Designing a nanobody against a Didymella rabiei peptidylprolyl isomerase

The surface our binder covers on the peptidylprolyl isomerase of Didymella rabiei is a largely aromatic pocket bordered by loops. Those loops offer exposed backbone, hydrophobic side chains and several polar groups.

The target: MSLRALSSLPRISRTTTITNATSTSTSTSTSTSTKFFFHNTARNMGVQKTILVEGNGPSPQQGDTVTMLYTGWLKEAGKKDSKGKQFDTTEKPGRGPFKTPIGVGRVIKGWDEGVVQMKLGEKARLDISSDFAYGSQDVGGGLIPANSELIFEVELKKIN

The starting nanobody: QVQLVESGGGLVQAGGSLRLSCAASRSISSFSSMGWYRQAPGKQRELVADIKSSGSTNYADSVKGRFTIARDNAKNTAYLQMNSLKPEDTAVYYCNAVPSEYRPTLLWGQGTQVTVSS

Backbone model:
Amino acid sequence: MSLRALSSLPRISRTTTITNATSTSTSTSTSTSTKFFFHNTARNMGVQKTILVEGNGPSPQQGDTVTMLYTGWLKEAGKKDSKGKQFDTTEKPGRGPFKTPIGVGRVIKGWDEGVVQMKLGEKARLDISSDFAYGSQDVGGGLIPANSELIFEVELKKIN
Amino acid sequence: QVQLVESGGGLVQAGGSLRLSCAASRSISSFSSMGWYRQAPGKQRELVADIKSSGSTNYADSVKGRFTIARDNAKNTAYLQMNSLKPEDTAVYYCNAVPSEYRPTLLWGQGTQVTVSS
């Protein structure tokens, strides 16, 4: 089950849109812990987060603007840490940090679901399946081929 | 902040045609990819077509030969021409775009309903 965030655009009136559907997932009922595990592991688990440096502040909520540093690679088995070709980094001249609303469908789904799990100050690795990235859509003339899995290392620098 | 607005959906009889438009609030010449997806009730959203900045296109097998995606940089708009429509093409159609900066940005429109009656 895929989650997708949709947002309304201000001046477009209404062509009816449903709200962004997206992205809802889950099913079994009971405690928050159980729901959390099903969403993270069983539900077309599209992003896994591994903490690299602990944060100690709050986590962002859906709709917050986050400021992030990141580097992204294609995921390739057999490479060190499964990191294949690097396709982007905020660390190169002229790029700088990335600000975005999170949890609302302005970034790939693996970010929307992975970054909301982070604490302020945390550095983490996100392993993102292709359907939580760009799917079968190839990007950048093949820089990110169709059906690519991605790895990001990310740092949550600021919330709002 | 770039926004995408779809238009052109509606009700059409089987065998008919519609042209969907996706207008961007900024120049699309810098977008590395634009695509159209659709979602029928109870189904997962699926890719219909995409077009890269190079002009290369890709189509789902179910629409190949009937649908054509194009982009018009002067109007900041991508189009999906849908011909020979079938009832199974009924869905909400969503446009998306990837800016060429390769940030993890993936922008979606709000969707436009297409209904094909028999």

Numbering is sequential along each chain, without an antibody scheme. All structures and binding effects here are inferred by computation, not observed.

The binder's CDR3 loop sets Pro104 against target Tyr70, Phe98, Ile108, Trp111 and Phe152, while binder Ser33, Tyr37 and Asn96 hydrogen-bond to target Gln137. Each round changes the best binder so far, which we call the parent.

Round 1. Problem: Consider Ser30→Asp + Val98→Phe + Arg103→Ala. Ser30 has no steady contact, Val98 rests on target Tyr134 and Val139, and Arg103 lies against target Tyr70, Arg95 and Phe98. True or false: the variant binds less well than the parent? Solution: True, far less well by prediction. The binder shifts, its new phenylalanine reaches target Gln137, and its Tyr37 loses the hydrogen bond to that residue. Alanine also gives up arginine's packing partners, so either crowding or lost contact could be responsible.

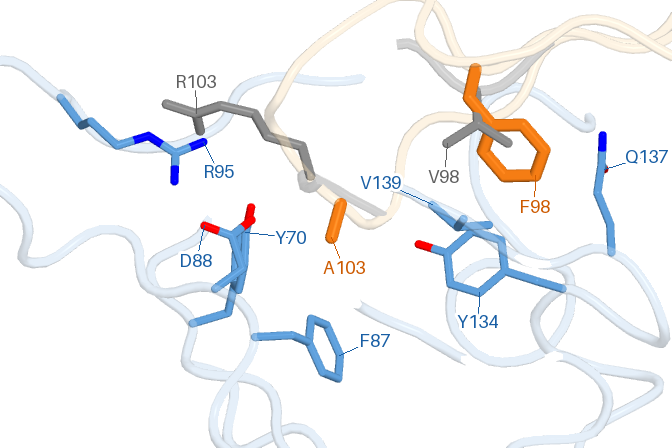
Arg103→Ala and Val98→Phe near target Asp88, Tyr134 and Gln137, with old side chains gray, new ones orange and target residues blue. Only one of the repeated predictions is pictured each time, with dashes for its possible hydrogen bonds; a bond that most other predictions lack is treated as absent in the text.

Round 2. Problem: Ser32 grazes target Val139 and Gly140, Asp50 meets target Gln137, and Leu106 lies against target Ile108 and Tyr134. Tell me whether Ser32→Gly + Asp50→Ser + Leu106→Val affects binding. Solution: It seems to: predicted binding weakens. Valine keeps the backbone hydrogen bond to target Arg106 but trades target Tyr134 for Val107, and contact fades at the other two positions. The shorter side chains probably lack reach.

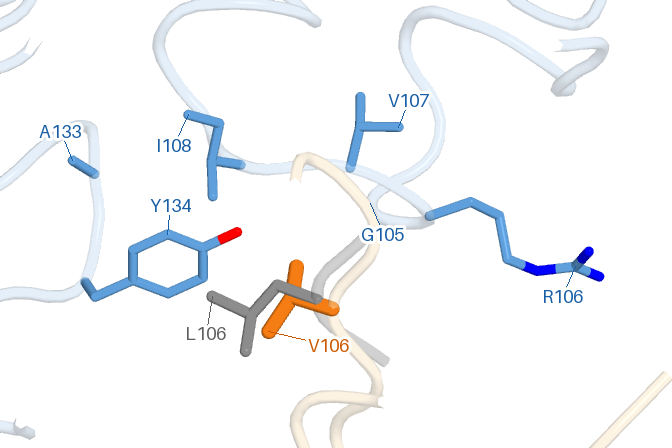
Leu106→Val beside target Arg106, Val107, Ile108 and Tyr134.

Round 3. Problem: Asn96 hydrogen-bonds to target Gln137, while Thr105 and Leu107 only brush the target around Arg106. Can you tell me whether Asn96→Ile + Thr105→Ile + Leu107→Tyr damages the interface? Solution: Yes, predicted binding suffers greatly. No reliable bound arrangement emerges, so we have no new contacts to read. One suspect is isoleucine at 96, whose side chain cannot hydrogen-bond.

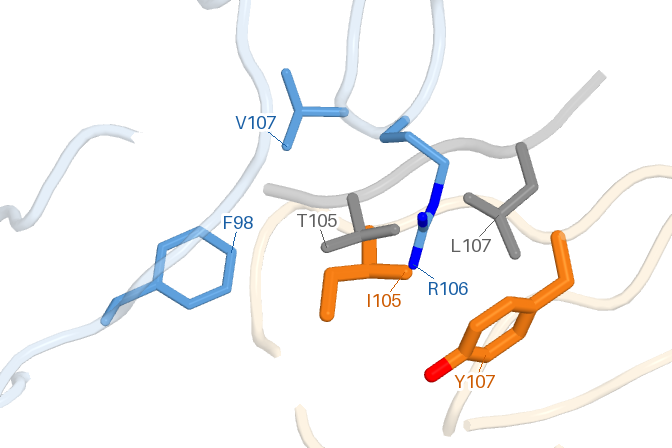
Thr105→Ile and Leu107→Tyr near target Phe98, Arg106 and Val107.

Round 4. Problem: Take Met34→Leu + Pro104→Asp + Leu106→Arg. Met34 grazes target Gln137, Pro104 occupies the aromatic pocket, and Leu106 covers target Ile108 and Tyr134. True or false: the variant falls short of the parent? Solution: True, modelled binding is far weaker, and the binder cannot be placed with confidence. Putting charges into two hydrophobic sites is likely costly, since charged groups resist leaving water.

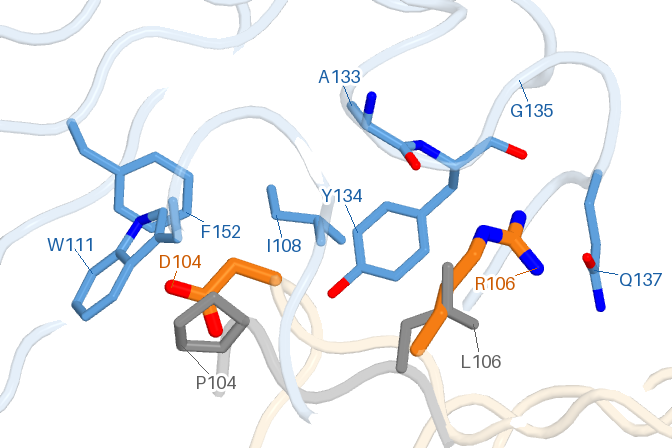
Pro104→Asp and Leu106→Arg, laid onto the parent's pose, near target Ile108, Trp111 and Tyr134.

Round 5. Problem: Glu101 makes a backbone hydrogen bond to target Arg95, Arg103 lies against that same arginine, and Thr105 brushes target Phe98. Tell me whether Glu101→Asn + Arg103→Tyr + Thr105→Ile affects binding. Solution: It seems to: predicted binding improves, and this becomes the parent. Asn101 keeps the bond, Tyr103 settles among target Phe87, Asp88, Val139, Gly140, Leu143 and Ile144, and Ile105 presses on target Phe98 while its backbone bonds to target Tyr134. Added hydrophobic contact and relief of repulsion between the arginines may both help.

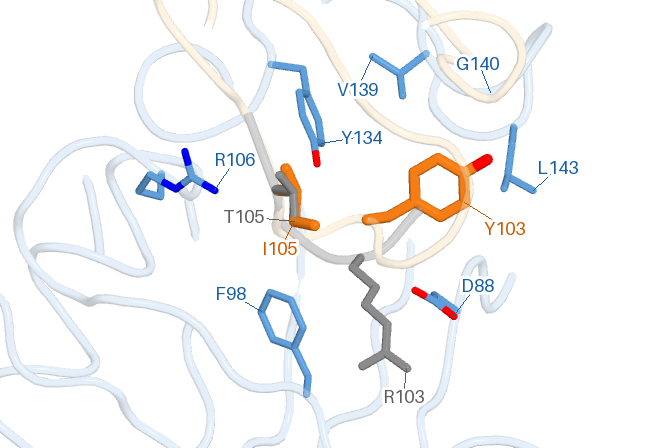
Arg103→Tyr and Thr105→Ile among target Asp88, Phe98, Tyr134 and Leu143.

Round 6. Problem: Ser33 bonds to target Gln137, Tyr103 has the broad contacts just described, and Leu107 rests on target Arg106. Would you say Ser33→Asn + Tyr103→His + Leu107→Tyr damages the interface? Solution: No, binding is expected to hold about level, and the parent stays. His103 packs less widely but keeps backbone bonds to target Asp88 and Tyr134, and Tyr107 still meets target Arg106. New hydrogen bonds, from Asn33 to the target's Asp138 backbone and from Asp50 to target Gln137, may compensate.

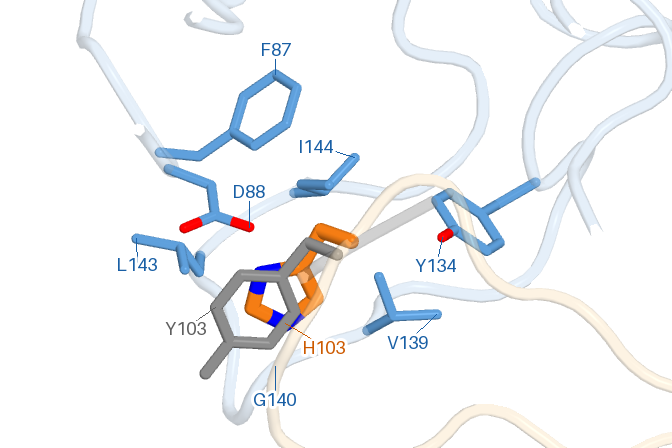
Tyr103→His near target Phe87, Asp88, Tyr134 and Ile144.

Round 7. Problem: Gly35 grazes target Gln137, Ile105 meets target Phe98, and Leu106 covers target Ile108 and Tyr134. True or false: with Gly35→Tyr + Ile105→Gln + Leu106→Gly, the nanobody no longer binds as well as the parent? Solution: True, predicted binding falls sharply, with no dependable placement. Glycine removes a hydrophobic side chain and loosens the loop, glutamine makes its neighbor polar, and tyrosine may not fit at 35. Any of these could contribute.

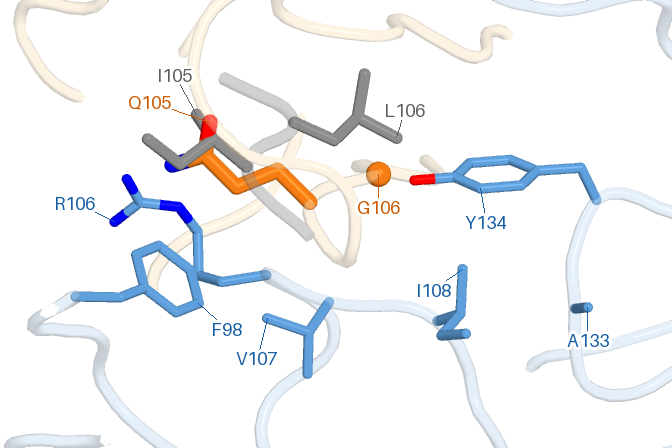
Leu106→Gly and Ile105→Gln near target Phe98, Ile108 and Tyr134.

Round 8. Problem: In this parent, Ser32 bonds to the target's Gly140 backbone, Gly35 grazes target Gln137, and Tyr102 lies against target Tyr70, Arg95 and Phe98. Tell me whether Ser32→Leu + Gly35→Leu + Tyr102→Arg affects binding. Solution: It seems to: computed binding weakens greatly, and the complex is too uncertain to inspect. Plausible causes include a lost hydrogen bond, crowding at 35 and a positive charge near target Arg95.

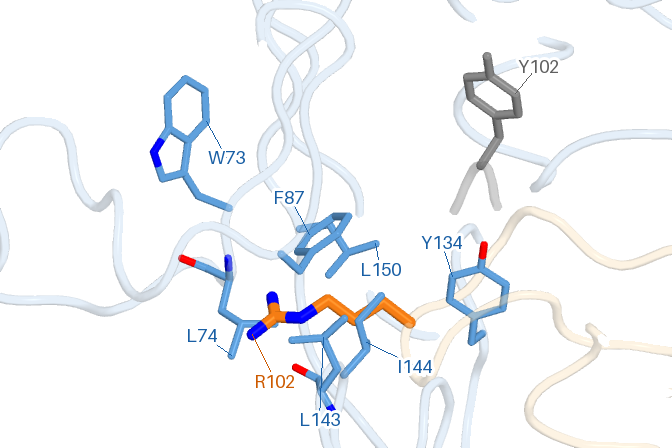
Tyr102→Arg, laid onto the parent's pose, with target Phe87, Tyr134 and Leu143.

Round 9. Problem: Asp50 touches target Gln137, Val98 rests on target Tyr134 and Val139, and Tyr103 reaches from target Phe87 to Leu143. Can you say whether Asp50→Asn + Val98→Thr + Tyr103→Leu harms the interface? Solution: Yes, binding is predicted to suffer badly. The binder shifts, Asn50 and Thr98 make only glancing contact, and Leu103 keeps its backbone bonds but packs against target Asp88 alone. Binder Ser33 also loses its bond to target Gln137. These losses probably add up.

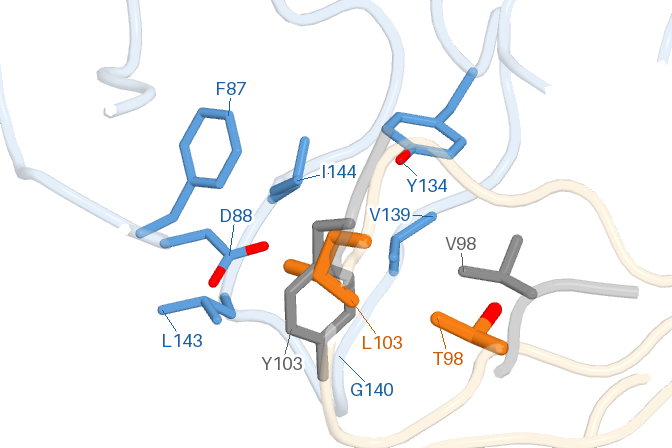
Tyr103→Leu and Val98→Thr near target Asp88, Tyr134 and Val139.

Round 10. Problem: Val98 touches target Tyr134 and Val139, Asn101 bonds through its backbone to target Arg95, and Ile105 meets target Phe98 and Tyr134. True or false: Val98→Phe + Asn101→Asp + Ile105→Leu leaves binding weaker than the parent's? Solution: True, far weaker in the model. Asp101 keeps its bond, but the binder moves, and its Leu105 and Leu106 lose their holds on target Tyr134. As in round 1, phenylalanine reaches target Gln137 and a hydrogen bond there disappears, this time from binder Asn96. The ring may be too large.

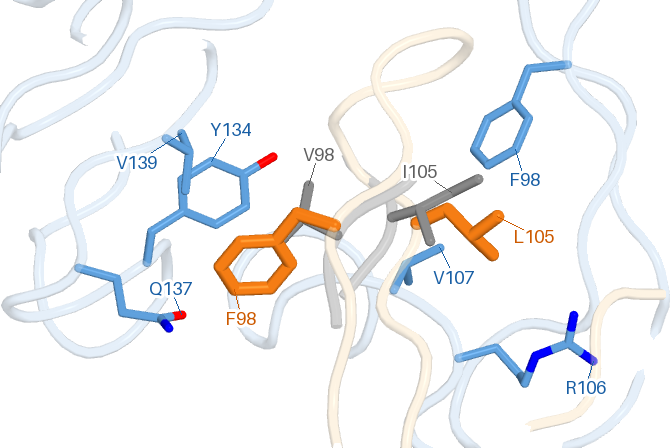
Ile105→Leu and Val98→Phe near target Phe98, Tyr134 and Gln137.

Round 11. Problem: Ser32 bonds to target Gly140, Pro104 sits in the pocket, and Leu106 covers target Ile108 and Tyr134. Tell me whether Ser32→Asp + Pro104→Phe + Leu106→Phe affects binding. Solution: It seems to: predicted binding drops steeply, and no trustworthy complex emerges. Both rings are hydrophobic, which suggests that shape matters too, though the aspartate may share the blame.

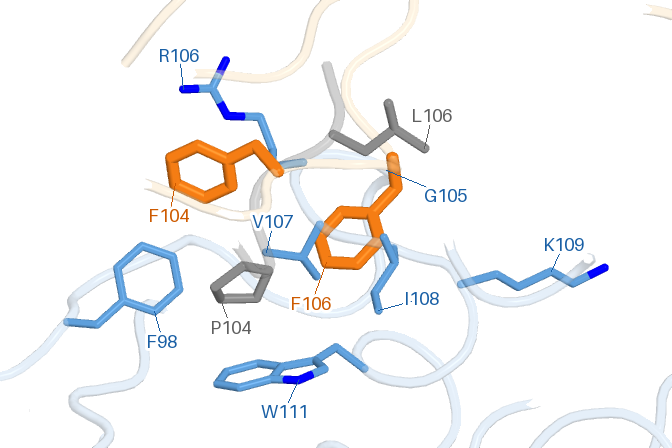
Pro104→Phe and Leu106→Phe, laid onto the parent's pose, near target Phe98, Ile108 and Trp111.

Round 12. Problem: Met34 grazes target Gln137, Tyr103 covers the patch around target Phe87 and Leu143, and Leu107 rests on target Arg106. Could you tell me whether Met34→Arg + Tyr103→Gln + Leu107→Ile damages the interface? Solution: No, predicted binding benefits, and this becomes the parent. Gln103 meets target Phe98 and keeps the backbone bond to target Tyr134, while Arg34 and Ile107 offer little direct contact. The binder shifts, and its Asp50 and Ser53 gain hydrogen bonds to target Ser136 and Asp138, respectively. Closer engagement of CDR2 may outweigh the lost packing, but no single change can take the credit.

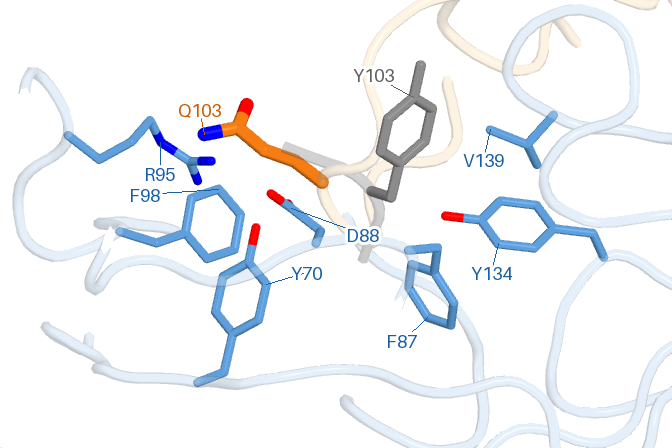
Tyr103→Gln among target Phe87, Asp88, Phe98 and Tyr134.

Round 13. Problem: Ser33 bonds to target Gln137, Gly35 grazes it, and Asp50 touches it while bonding to target Ser136. True or false: with Ser33→Met + Gly35→Asn + Asp50→Leu, the nanobody binds less well? Solution: True, much less well by prediction. Met33 has no steady contact, Leu50 merely leans on target Ser136, and the shifted binder's Tyr37 and Asn96 lose their bonds to target Gln137. New contacts elsewhere apparently cannot replace this polar network.

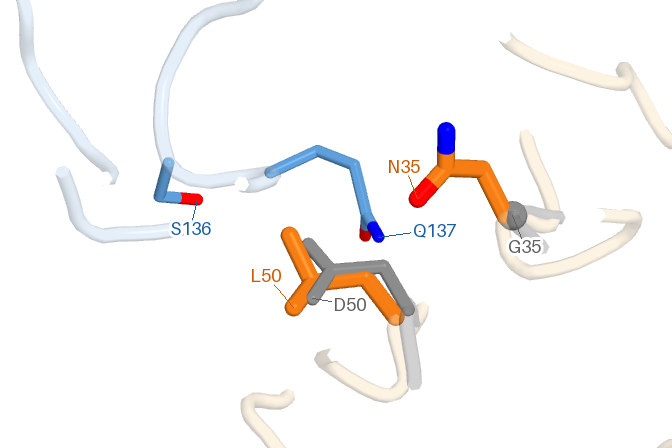
Asp50→Leu and Gly35→Asn near target Ser136 and Gln137, with the parent laid onto the new pose.

Round 14. Problem: Asp50 bonds to target Ser136, Asn96 bonds to target Gln137, and Tyr102 now rests on target Asp88 and Leu143. Tell me whether Asp50→Asn + Asn96→Val + Tyr102→Leu affects binding. Solution: It seems to: modelled binding is far weaker. Leu102 finds broad hydrophobic contact, and binder Lys52 gains a salt bridge to target Asp138. Yet binder positions 50, 53 and 96 lose their hydrogen bonds, which probably costs more.

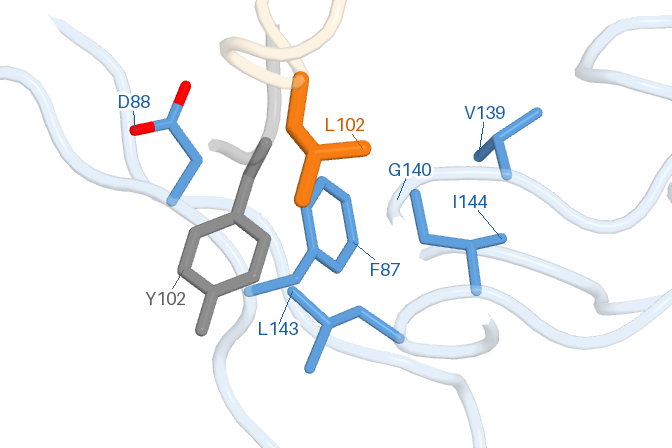
Tyr102→Leu among target Phe87, Val139, Leu143 and Ile144.

Round 15. Problem: Pro99 skims target Val139 and Gly140, Tyr102 touches target Asp88 and Leu143, and Pro104 fills the pocket. Would you say Pro99→Thr + Tyr102→Arg + Pro104→Leu damages the interface? Solution: Yes, binding is expected to suffer severely, and the binder's position is unresolved. Removing two prolines may relax the shape of CDR3 as well as spoil its fit. Arginine at 102 also remains a suspect from round 8.

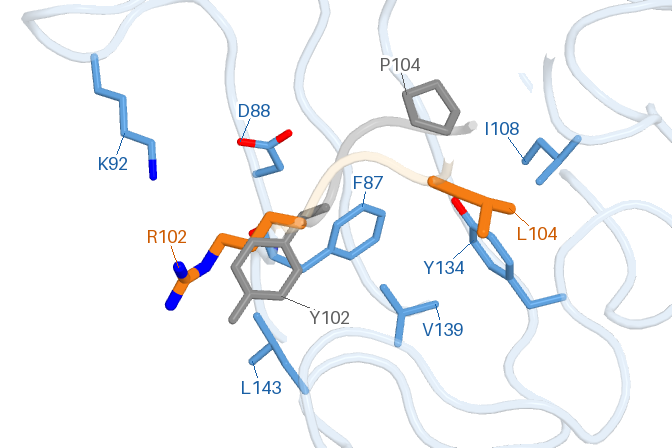
Pro104→Leu and Tyr102→Arg, laid onto the parent's pose, near target Asp88, Ile108 and Leu143.

Round 16. Problem: Asp50 and Lys52 hydrogen-bond to target Ser136, and Ser53 to target Asp138. True or false: with Asp50→Glu + Lys52→Tyr + Ser53→Gly, binding falls below the parent's? Solution: True, far below by prediction, with no credible placement. Glutamate keeps the charge but lengthens the reach, tyrosine adds bulk, and glycine removes a hydroxyl, so together they likely disrupt the CDR2 hydrogen bonds.

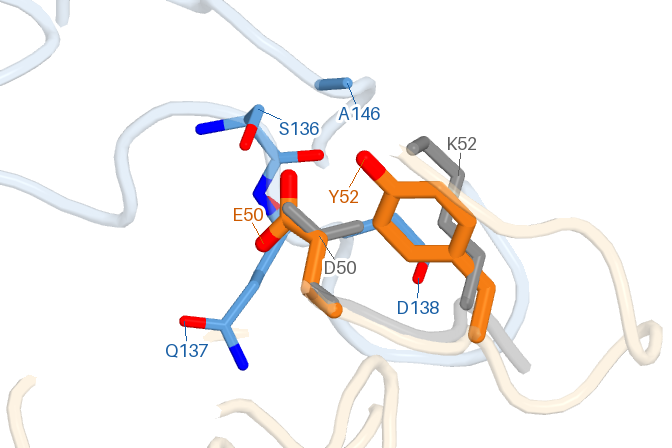
Lys52→Tyr and Asp50→Glu, laid onto the parent's pose, near target Ser136, Gln137 and Asp138.

The best design comes from round 12. Relative to the start it carries Met34→Arg + Glu101→Asn + Arg103→Gln + Thr105→Ile + Leu107→Ile, and it is predicted to bind far better, with a confidently modelled interface.

Its sequence: QVQLVESGGGLVQAGGSLRLSCAASRSISSFSSRGWYRQAPGKQRELVADIKSSGSTNYADSVKGRFTIARDNAKNTAYLQMNSLKPEDTAVYYCNAVPSNYQPILIWGQGTQVTVSS

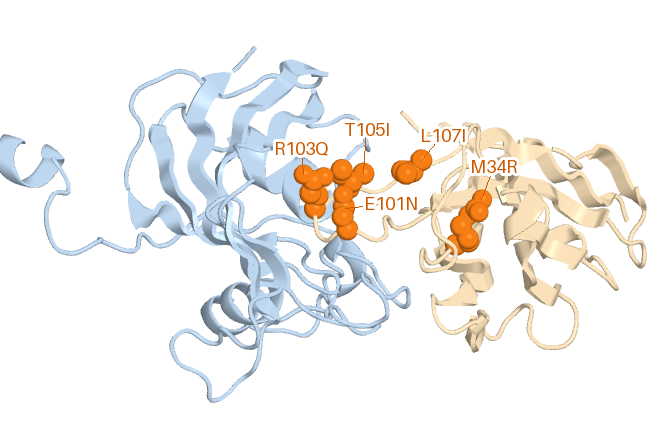
The final complex, with the target pale blue, the binder pale orange and side chains that differ from the start as orange spheres.

What, then, does this target want? Because changes always come in groups, our advice on each position is an inference. In CDR3, the predictions favor compact hydrophobic side chains: Pro104 in the aromatic pocket, Ile105 on target Phe98, Leu106 on target Ile108 and Tyr134, and Val98 on target Tyr134 and Val139. Backbone hydrogen bonds to target Arg106, Ile108 and Tyr134 secure the loop. Binder position 103 accepts glutamine, tyrosine or histidine; alanine and leucine fare poorly, though each is tried only alongside a change to Val98.

Around target Ser136, Gln137 and Asp138, the predictions favor hydrogen-bonding partners, supplied by binder Ser33, Tyr37, Asp50, Lys52, Ser53, Asn58 and Asn96. They disfavor designs that make this network hydrophobic, enlarge binder Gly35, put arginine at 102, or replace binder Val98, Pro104 or Leu106.